# Tuning a nanobody against a bacterial deaminase-reductase domain protein

An aspartate sits in a surface loop of the target, just after a pair of arginines and just before a leucine. That mix of charge and hydrophobicity is typical of this site on a bacterial bifunctional deaminase-reductase C-terminal domain-containing protein. Our binder is a nanobody, and each mutant is built from the working design, the best one so far. All structures and effects described here are model predictions, and none has been checked by experiment.

The target: MERADVLDWRGALRRAAVPRAGQGDARTPGSLTPVTVYPDLEFPAAPPERPYVFINMVSTIDGKTISGERHEPVTQLGSRRDHATMHDLERHVQAILIGAETVRATPVINWPAGVLRLAASRTGRLDPNASFFQCSTGEAWVVLPQDAVAAATPGLPLWPVGQSEVDWETFLRELRIHKKVTHLLVEGGSEINAEFLRRDLVDELFLTLAPKIRLGRDLPTYAGGEPLPPGHLMNFDLVSCRPVENEVFLRYRRRTA

The starting nanobody: QVQLVESVGGLVQPGDSLRLSCAASGPSPFPPVVAWFRQVPGKEREFVSHISFRGSTKYADSVEGRFTISRDSAKRTVYLQMNTLAPEDTAAYYCAASPIYADGMTRPEDYDSWGQGTLVTVSS

The predicted pose of the binder on its target:
Amino acid sequence: MERADVLDWRGALRRAAVPRAGQGDARTPGSLTPVTVYPDLEFPAAPPERPYVFINMVSTIDGKTISGERHEPVTQLGSRRDHATMHDLERHVQAILIGAETVRATPVINWPAGVLRLAASRTGRLDPNASFFQCSTGEAWVVLPQDAVAAATPGLPLWPVGQSEVDWETFLRELRIHKKVTHLLVEGGSEINAEFLRRDLVDELFLTLAPKIRLGRDLPTYAGGEPLPPGHLMNFDLVSCRPVENEVFLRYRRRTA
Amino acid sequence: QVQLVESVGGLVQPGDSLRLSCAASGPSPFPPVVAWFRQVPGKEREFVSHISFRGSTKYADSVEGRFTISRDSAKRTVYLQMNTLAPEDTAAYYCAASPIYADGMTRPEDYDSWGQGTLVTVSS
């Protein structure tokens, strides 16, 4: 049997993979960088035992997050301005989490140097040659349940947590305490966003509404997954609403109590 | 489904305090919301309090200010501190949990995992 290159995530703590803090508004000047939609972007202090967690997505007016078919590479829905705001958000975090479907659908990952790259996977079956895993600065980890480890794709950097399903609460605690992540960005897709929302793990939502309609009864939205119980919703407070040309940039914070 | 085990209740005097605990056991993740309900014989279960992973709490009007719910994620346990107990607090207390959180969630049908219940008696 071929030896798997499995790293113990605790053994990687000494490699200093934490993104550089304190870069501030380090947007690249002198290029066609659009005006910042979220000036003076700040978050509340992270809790002591978990990161501050937020989601950022772009969708069509009718809530769809892809322009092609479900399994095709992701086509950007937003403007250059939306892309710049996504990049600004990514500079405020030490880790970014996406679902396995998004890893498969995203041929190129261009996240800030040193940011932890996290992929959520029930099975641990991902292409180790995907851009997500290719050499750059920082670490990549596949977050999966312990029961999936034996059948996971050989050579992936695995972070098992939970038994038959991922234990997201425990994962967030480990991320905060052992990787020193104070801010976590979740960038979809639809299923991981829903998982975090329905377990009440999300502090803020960022949404760009692209001035487009996609339709498609079964195409992914901002958050899919199992519905909330009938008659129940999760309420959010509007933090900001910025219309710029035909796009709308929304920031919501989870209402407490 | 997660297994929930309540602490032993008790018999107390009016004005006393009592702390209940609810431990989640087994391989399932600690539920994002854990609640306490109580039931007086012959009546429906009524909501007492709940707490979410992020620490959001809700209390029934009848217990607010007297009861405090707390969550210890490392111990996979939720506590109900009951102060200033009165005879009307006499009931069987049940721990309940859901793998899904939503606002509200004050009805028994909102929860899919239940403890066996523990009796709290406040003498009259």

Residues are numbered sequentially along each chain, without an antibody numbering scheme.

## Ala102→Gly

What does Ala102→Gly do in CDR3? Predicted affinity decreases sharply. The alanine rests against the target's Leu228 and His232, and with glycine the model cannot place the nanobody reliably. Losing the methyl group probably removes packing and loosens the loop.

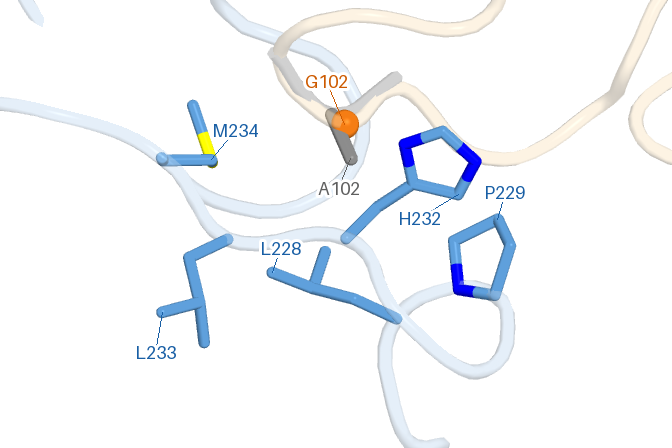
Ala102→Gly near the target's Leu228 and His232, with the old side chain in gray, the new one in orange and target residues in blue. The close-ups each come from a single predicted structure, whose polar contacts are dashed; some don't hold up in repeat predictions, and the text doesn't count them.

## Phe53→His and Asp103→Tyr

How does Phe53→His in CDR2 combine with Asp103→Tyr in CDR3? The result is a large predicted loss, with no dependable binding mode. Phe53 lies against the target's Arg50, Glu169, Leu172 and Leu201, while Asp103 hydrogen-bonds to the target's Asn235 and forms a salt bridge with its Arg254. Histidine is more polar than phenylalanine and tyrosine lacks aspartate's charge, so either could be responsible.

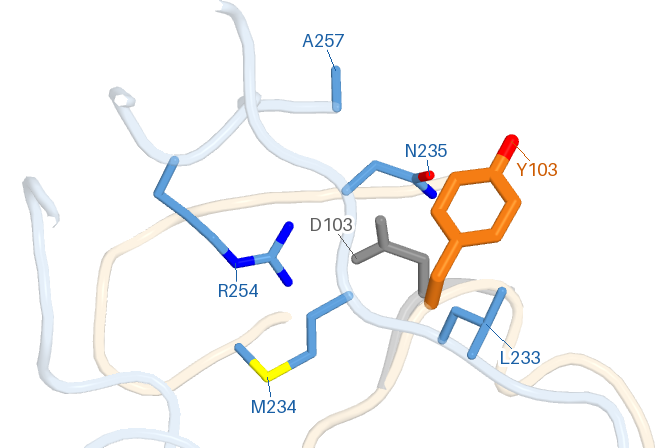
Asp103→Tyr, laid onto the earlier design's pose, near the target's Asn235 and Arg254.

## Pro29→His

What follows from Pro29→His in CDR1? The modelled interaction gets weaker. Proline packs against the target's Glu165 and Asp167, whereas the histidine mutant's position is uncertain. The rigid proline ring may help hold this loop in shape.

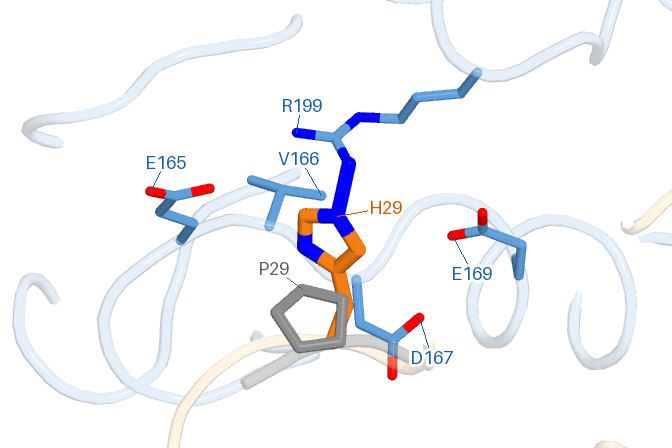
Pro29→His beside the target's Glu165 and Asp167.

## Ser56→Ile

Does Ser56→Ile in CDR2 make a difference? Predicted binding is essentially unchanged. Serine only grazes the target's Thr256 and Ala257, and isoleucine settles against Thr256. A little extra packing at the rim seems to count for little, and the working design keeps serine.

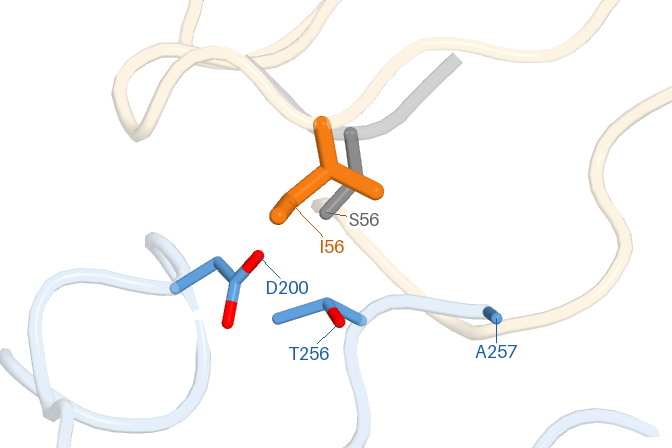
Ser56→Ile next to the target's Thr256 and Ala257.

## Phe53→Leu

How does CDR2 respond to Phe53→Leu? Predicted affinity holds about level. Leucine keeps the target's Glu169 and Leu201 and trades Arg50 and Leu172 for Arg199, while the nanobody's Arg54 slips off Leu201. A nonaromatic hydrophobe can apparently serve here, but it offers no advantage and Phe53 stays.

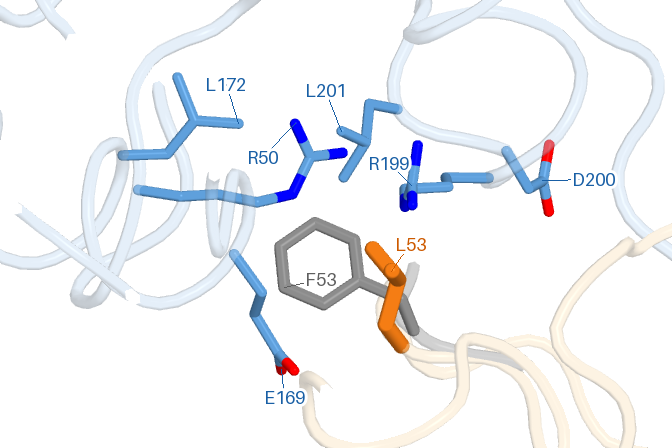
Phe53→Leu among the target's Glu169, Arg199 and Leu201.

## Pro29→Thr and Asp110→Asn

What about Pro29→Thr in CDR1 with Asp110→Asn in CDR3? Predicted binding is much weaker, and no clear docking emerges. Threonine gives up the ring that sits against the target's Glu165 and Asp167. Asparagine removes the charge from a side chain that hydrogen-bonds to the target's His232. Their separate costs are unknown.

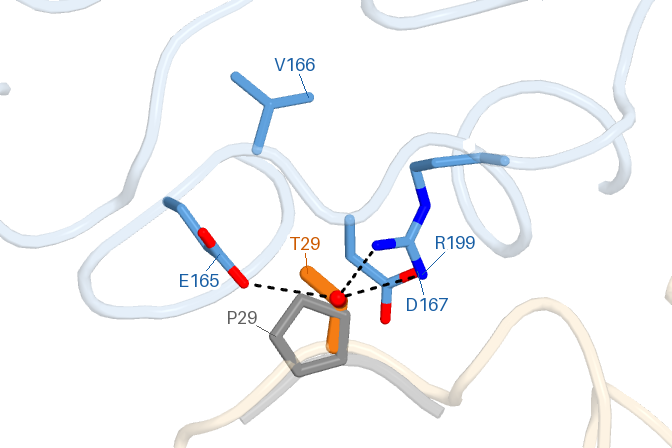
Pro29→Thr near the target's Glu165 and Asp167.

## Ser52→Trp and Ile100→Ala

Where do Ser52→Trp in CDR2 and Ile100→Ala in CDR3 lead? The pair is predicted to diminish binding greatly, leaving the complex poorly defined. Ser52 hydrogen-bonds to the target's Asp200, where tryptophan may be too bulky. Ile100 leans on the target's Arg198 and Leu228, which alanine may be too short to reach.

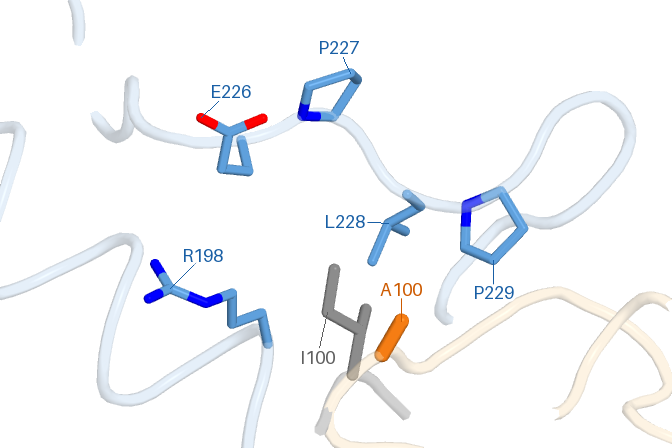
Ile100→Ala, laid onto the earlier design's pose, near the target's Arg198 and Leu228.

## Pro29→Phe and Arg107→Phe

What happens with Pro29→Phe in CDR1 and Arg107→Phe in CDR3? The modelled interaction gets far weaker, and the nanobody finds no convincing placement. One phenylalanine replaces the compact proline beside the target's acidic Glu165 and Asp167. The other cannot reproduce arginine's hydrogen bond to the target's His232. Both could contribute.

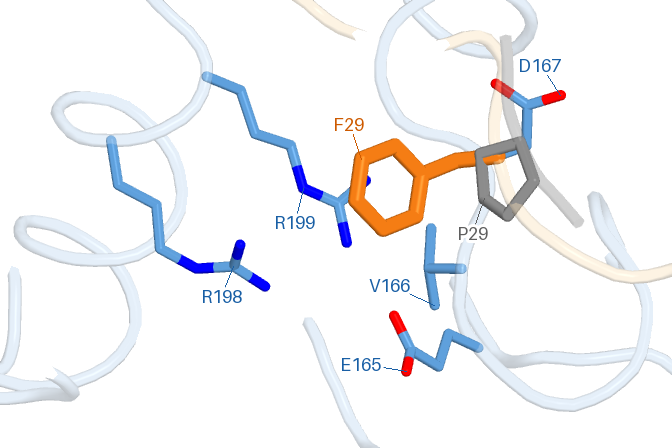
Pro29→Phe beside the target's Glu165 and Asp167.

## Phe53→Tyr

Does Phe53→Tyr in CDR2 matter? It does: predicted affinity increases. Tyrosine meets the same target residues as phenylalanine, namely Arg50, Glu169, Leu172 and Leu201, while the nanobody's Pro27 loses touch with the target's Gln163. A hydroxyl may suit these partly charged surroundings, but it makes no evident hydrogen bond, so the contacts leave the gain unexplained. Tyr53 joins the working design.

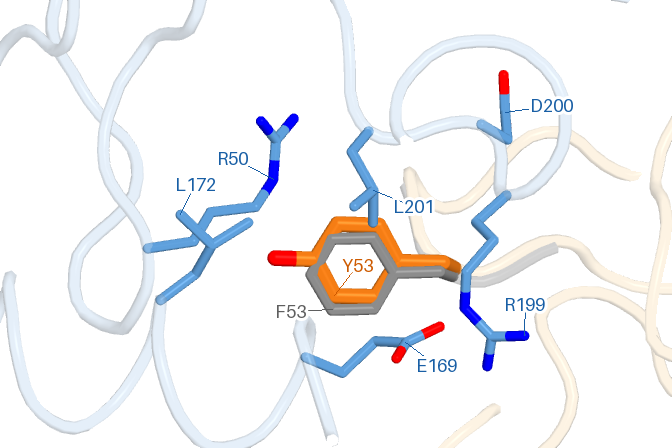
Phe53→Tyr among the target's Arg50, Glu169, Leu172 and Leu201.

## Pro29→His alongside Tyr53

How does Pro29→His fare with Tyr53 in place? It brings a large predicted loss. Histidine retains contact with the target's Asp167, lets go of Glu165 and hydrogen-bonds to Arg199. A new hydrogen bond is no guarantee of improvement, and proline's control of the backbone may be worth more.

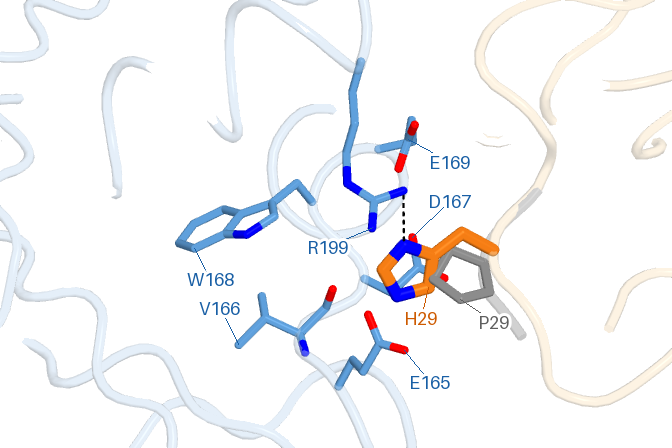
Pro29→His near the target's Glu165, Asp167 and Arg199.

## Asp103→Leu

What is the effect of Asp103→Leu in CDR3? Predicted affinity falls steeply, and the model settles on no trustworthy arrangement. The aspartate lies along the target's Leu233, Met234 and Asn235. Leucine is similar in size but can neither pair with the target's Arg254 nor make side-chain hydrogen bonds to Asn235, which suggests that the carboxylate is what matters.

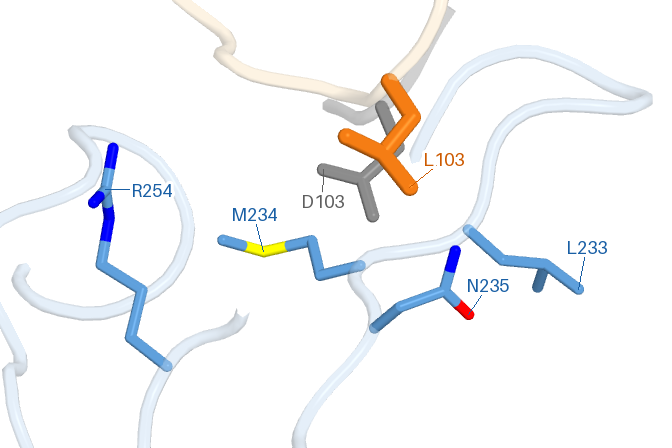
Asp103→Leu near the target's Asn235 and Arg254.

## Ser52→Asp and Ala102→Arg

What comes of Ser52→Asp in CDR2 plus Ala102→Arg in CDR3? Predicted binding is far weaker, with the orientation left in doubt. Aspartate puts a negative charge where serine hydrogen-bonds to the target's Asp200, inviting repulsion. Arginine brings a long, charged chain to alanine's spot by the target's Leu228 and His232. Neither can be blamed individually.

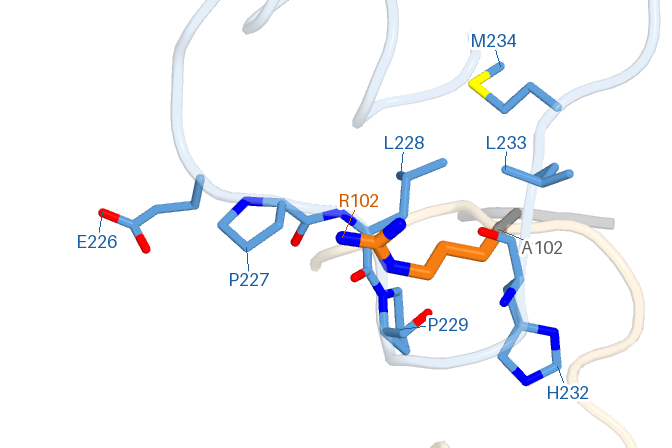
Ala102→Arg, laid onto the earlier design's pose, near the target's Leu228 and His232.

## Asp103→Val

And Asp103→Val in CDR3? This mutation is predicted to diminish binding severely, and it yields no credible complex. Like leucine, valine has nothing to replace aspartate's bonds to the target's Asn235 and Arg254. Hydrophobes of different sizes fare alike, strengthening the case for charge and polarity here.

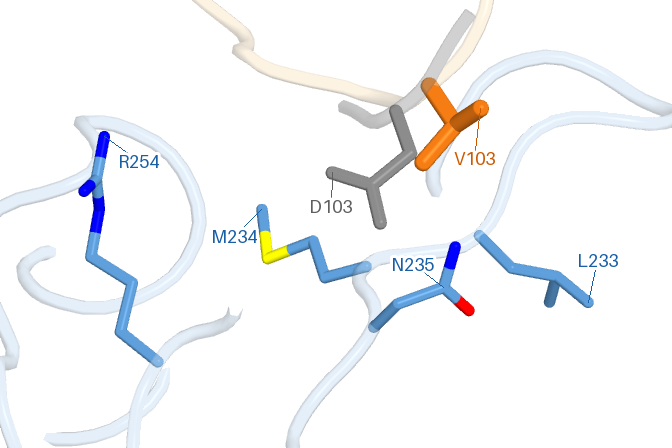
Asp103→Val near the target's Asn235 and Arg254.

## Ala102→Tyr

What does Ala102→Tyr bring to CDR3? The modelled interaction gets much stronger. Tyrosine keeps alanine's contacts with the target's Leu228 and His232 and extends to Pro229. The broad ring plausibly covers a surface that a methyl group only begins to fill.

The rest of the interface adjusts. The nanobody's Tyr53 and Arg54 gain contacts with the target's Asp200, and its Pro27 returns to the target's Gln163. Hydrogen bonds disappear from the nanobody's Asp103 and Asp110 to the target's His232, and from its Pro99 backbone to the target's Arg198. Tyr102 is carried forward.

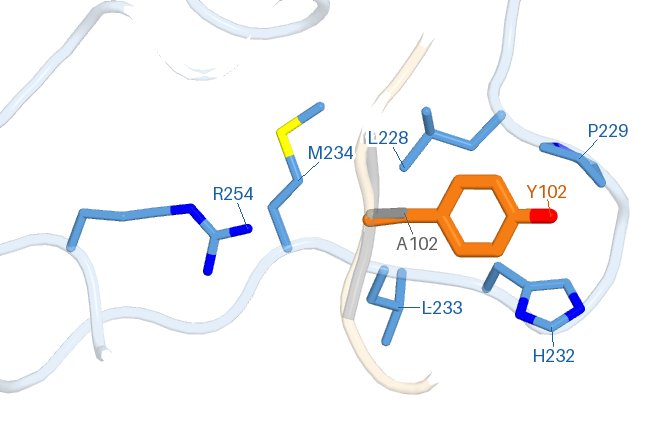
Ala102→Tyr beside the target's Leu228, Pro229 and His232.

## Pro31→Gln and Pro99→Arg

How do Pro31→Gln in CDR1 and Pro99→Arg in CDR3 work together? They give a predicted gain. Both prolines only brush the target. Gln31 makes no lasting contact, but Arg99 forms a salt bridge with the target's Glu165 and a backbone hydrogen bond to its Arg199, despite the nearby like charge.

CDR1 also rearranges: Ser28 hydrogen-bonds to the target's Glu165 and Phe30 meets its Arg199 and Leu201, while Pro27 and Pro29 lose their contacts. The benefit could come from the salt bridge, the reshaped loop or both. Both mutations enter the working design.

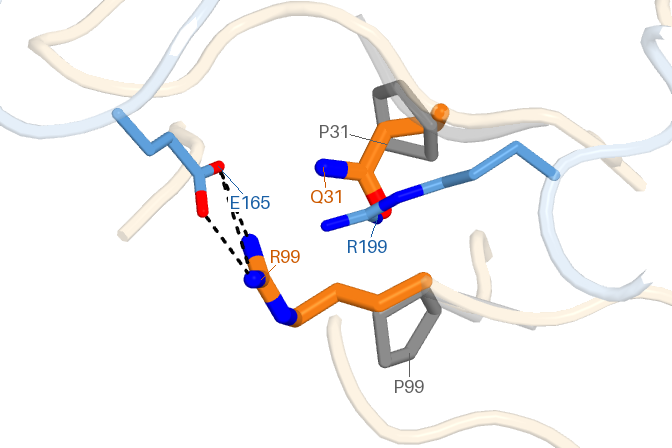
Pro99→Arg and Pro31→Gln, with the target's Glu165 and Arg199.

## Tyr53→Phe and Tyr102→Gly

What happens when Tyr53→Phe in CDR2 accompanies Tyr102→Gly in CDR3? Predicted affinity decreases dramatically. Phenylalanine keeps most of tyrosine's neighbors but loses the target's Asp200. Glycine gives up the target's Leu228 and Pro229 and merely skims His232 and Leu233. In CDR1, Ser28 and Phe30 abandon their recent partners for the target's Asp167 and Thr170, respectively. The earlier single mutants suggest that both changes hurt, position 102 perhaps more.

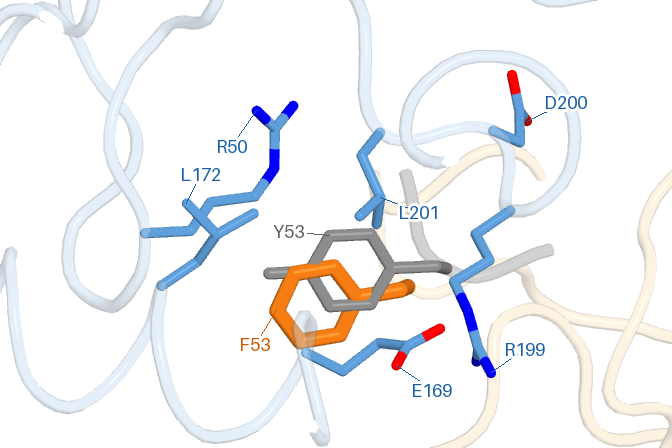
Tyr53→Phe near the target's Arg50, Glu169, Asp200 and Leu201.

## Ser56→Tyr

What does Ser56→Tyr do in CDR2? Predicted binding is weaker. Serine now rests on the target's Thr256, and tyrosine does the same without finding another partner. The contacts offer no clear reason for the loss, though the ring may fit awkwardly at this edge. Ser56 remains.

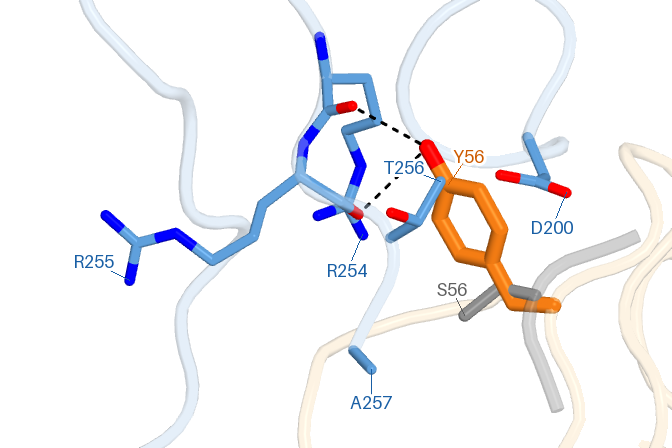
Ser56→Tyr next to the target's Thr256.

## The resulting design

The best design carries Pro31→Gln, Phe53→Tyr, Pro99→Arg and Ala102→Tyr. Its predicted binding is much stronger than the starting nanobody's, and the interface is modelled with confidence.

Its sequence: QVQLVESVGGLVQPGDSLRLSCAASGPSPFQPVVAWFRQVPGKEREFVSHISYRGSTKYADSVEGRFTISRDSAKRTVYLQMNTLAPEDTAAYYCAASRIYYDGMTRPEDYDSWGQGTLVTVSS

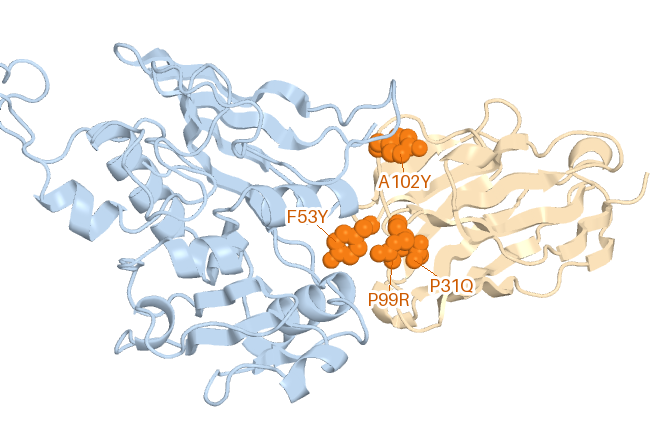
The final complex, with the target in pale blue, the nanobody in pale orange and side chains that differ from the start as orange spheres.

## What this target wants from a binder

The predictions favor a CDR3 that pairs a broad ring with a carboxylate. Tyr102 covers the target's Leu228, Pro229 and His232, while Asp103 engages its Asn235 and Arg254. Nearby, the nanobody's Ile100 and Tyr101 hold the target's Arg198. Arg99 complements the target's Glu165, although its benefit appears only in combination with Gln31.

In CDR2, the model prefers tyrosine at position 53, against the target's Leu172 and Leu201 and their charged neighbors, with phenylalanine and leucine as workable alternatives. The small, polar Ser52 bonds to the target's Asp200, and the positive Arg54 pairs with its Asp200 and Asp203. The framework's Arg71 and Arg76 add salt bridges to the target's Glu169, though these arginines and Arg54 are never varied.

The predictions argue against glycine at binder position 102, hydrophobic replacements for Asp103 and extra bulk at position 56, which is neutral at best. They also favor keeping Pro29, though it is tested only before CDR1 rearranges. Bulk or negative charge at position 52 looks risky, but that evidence comes from double mutants alone.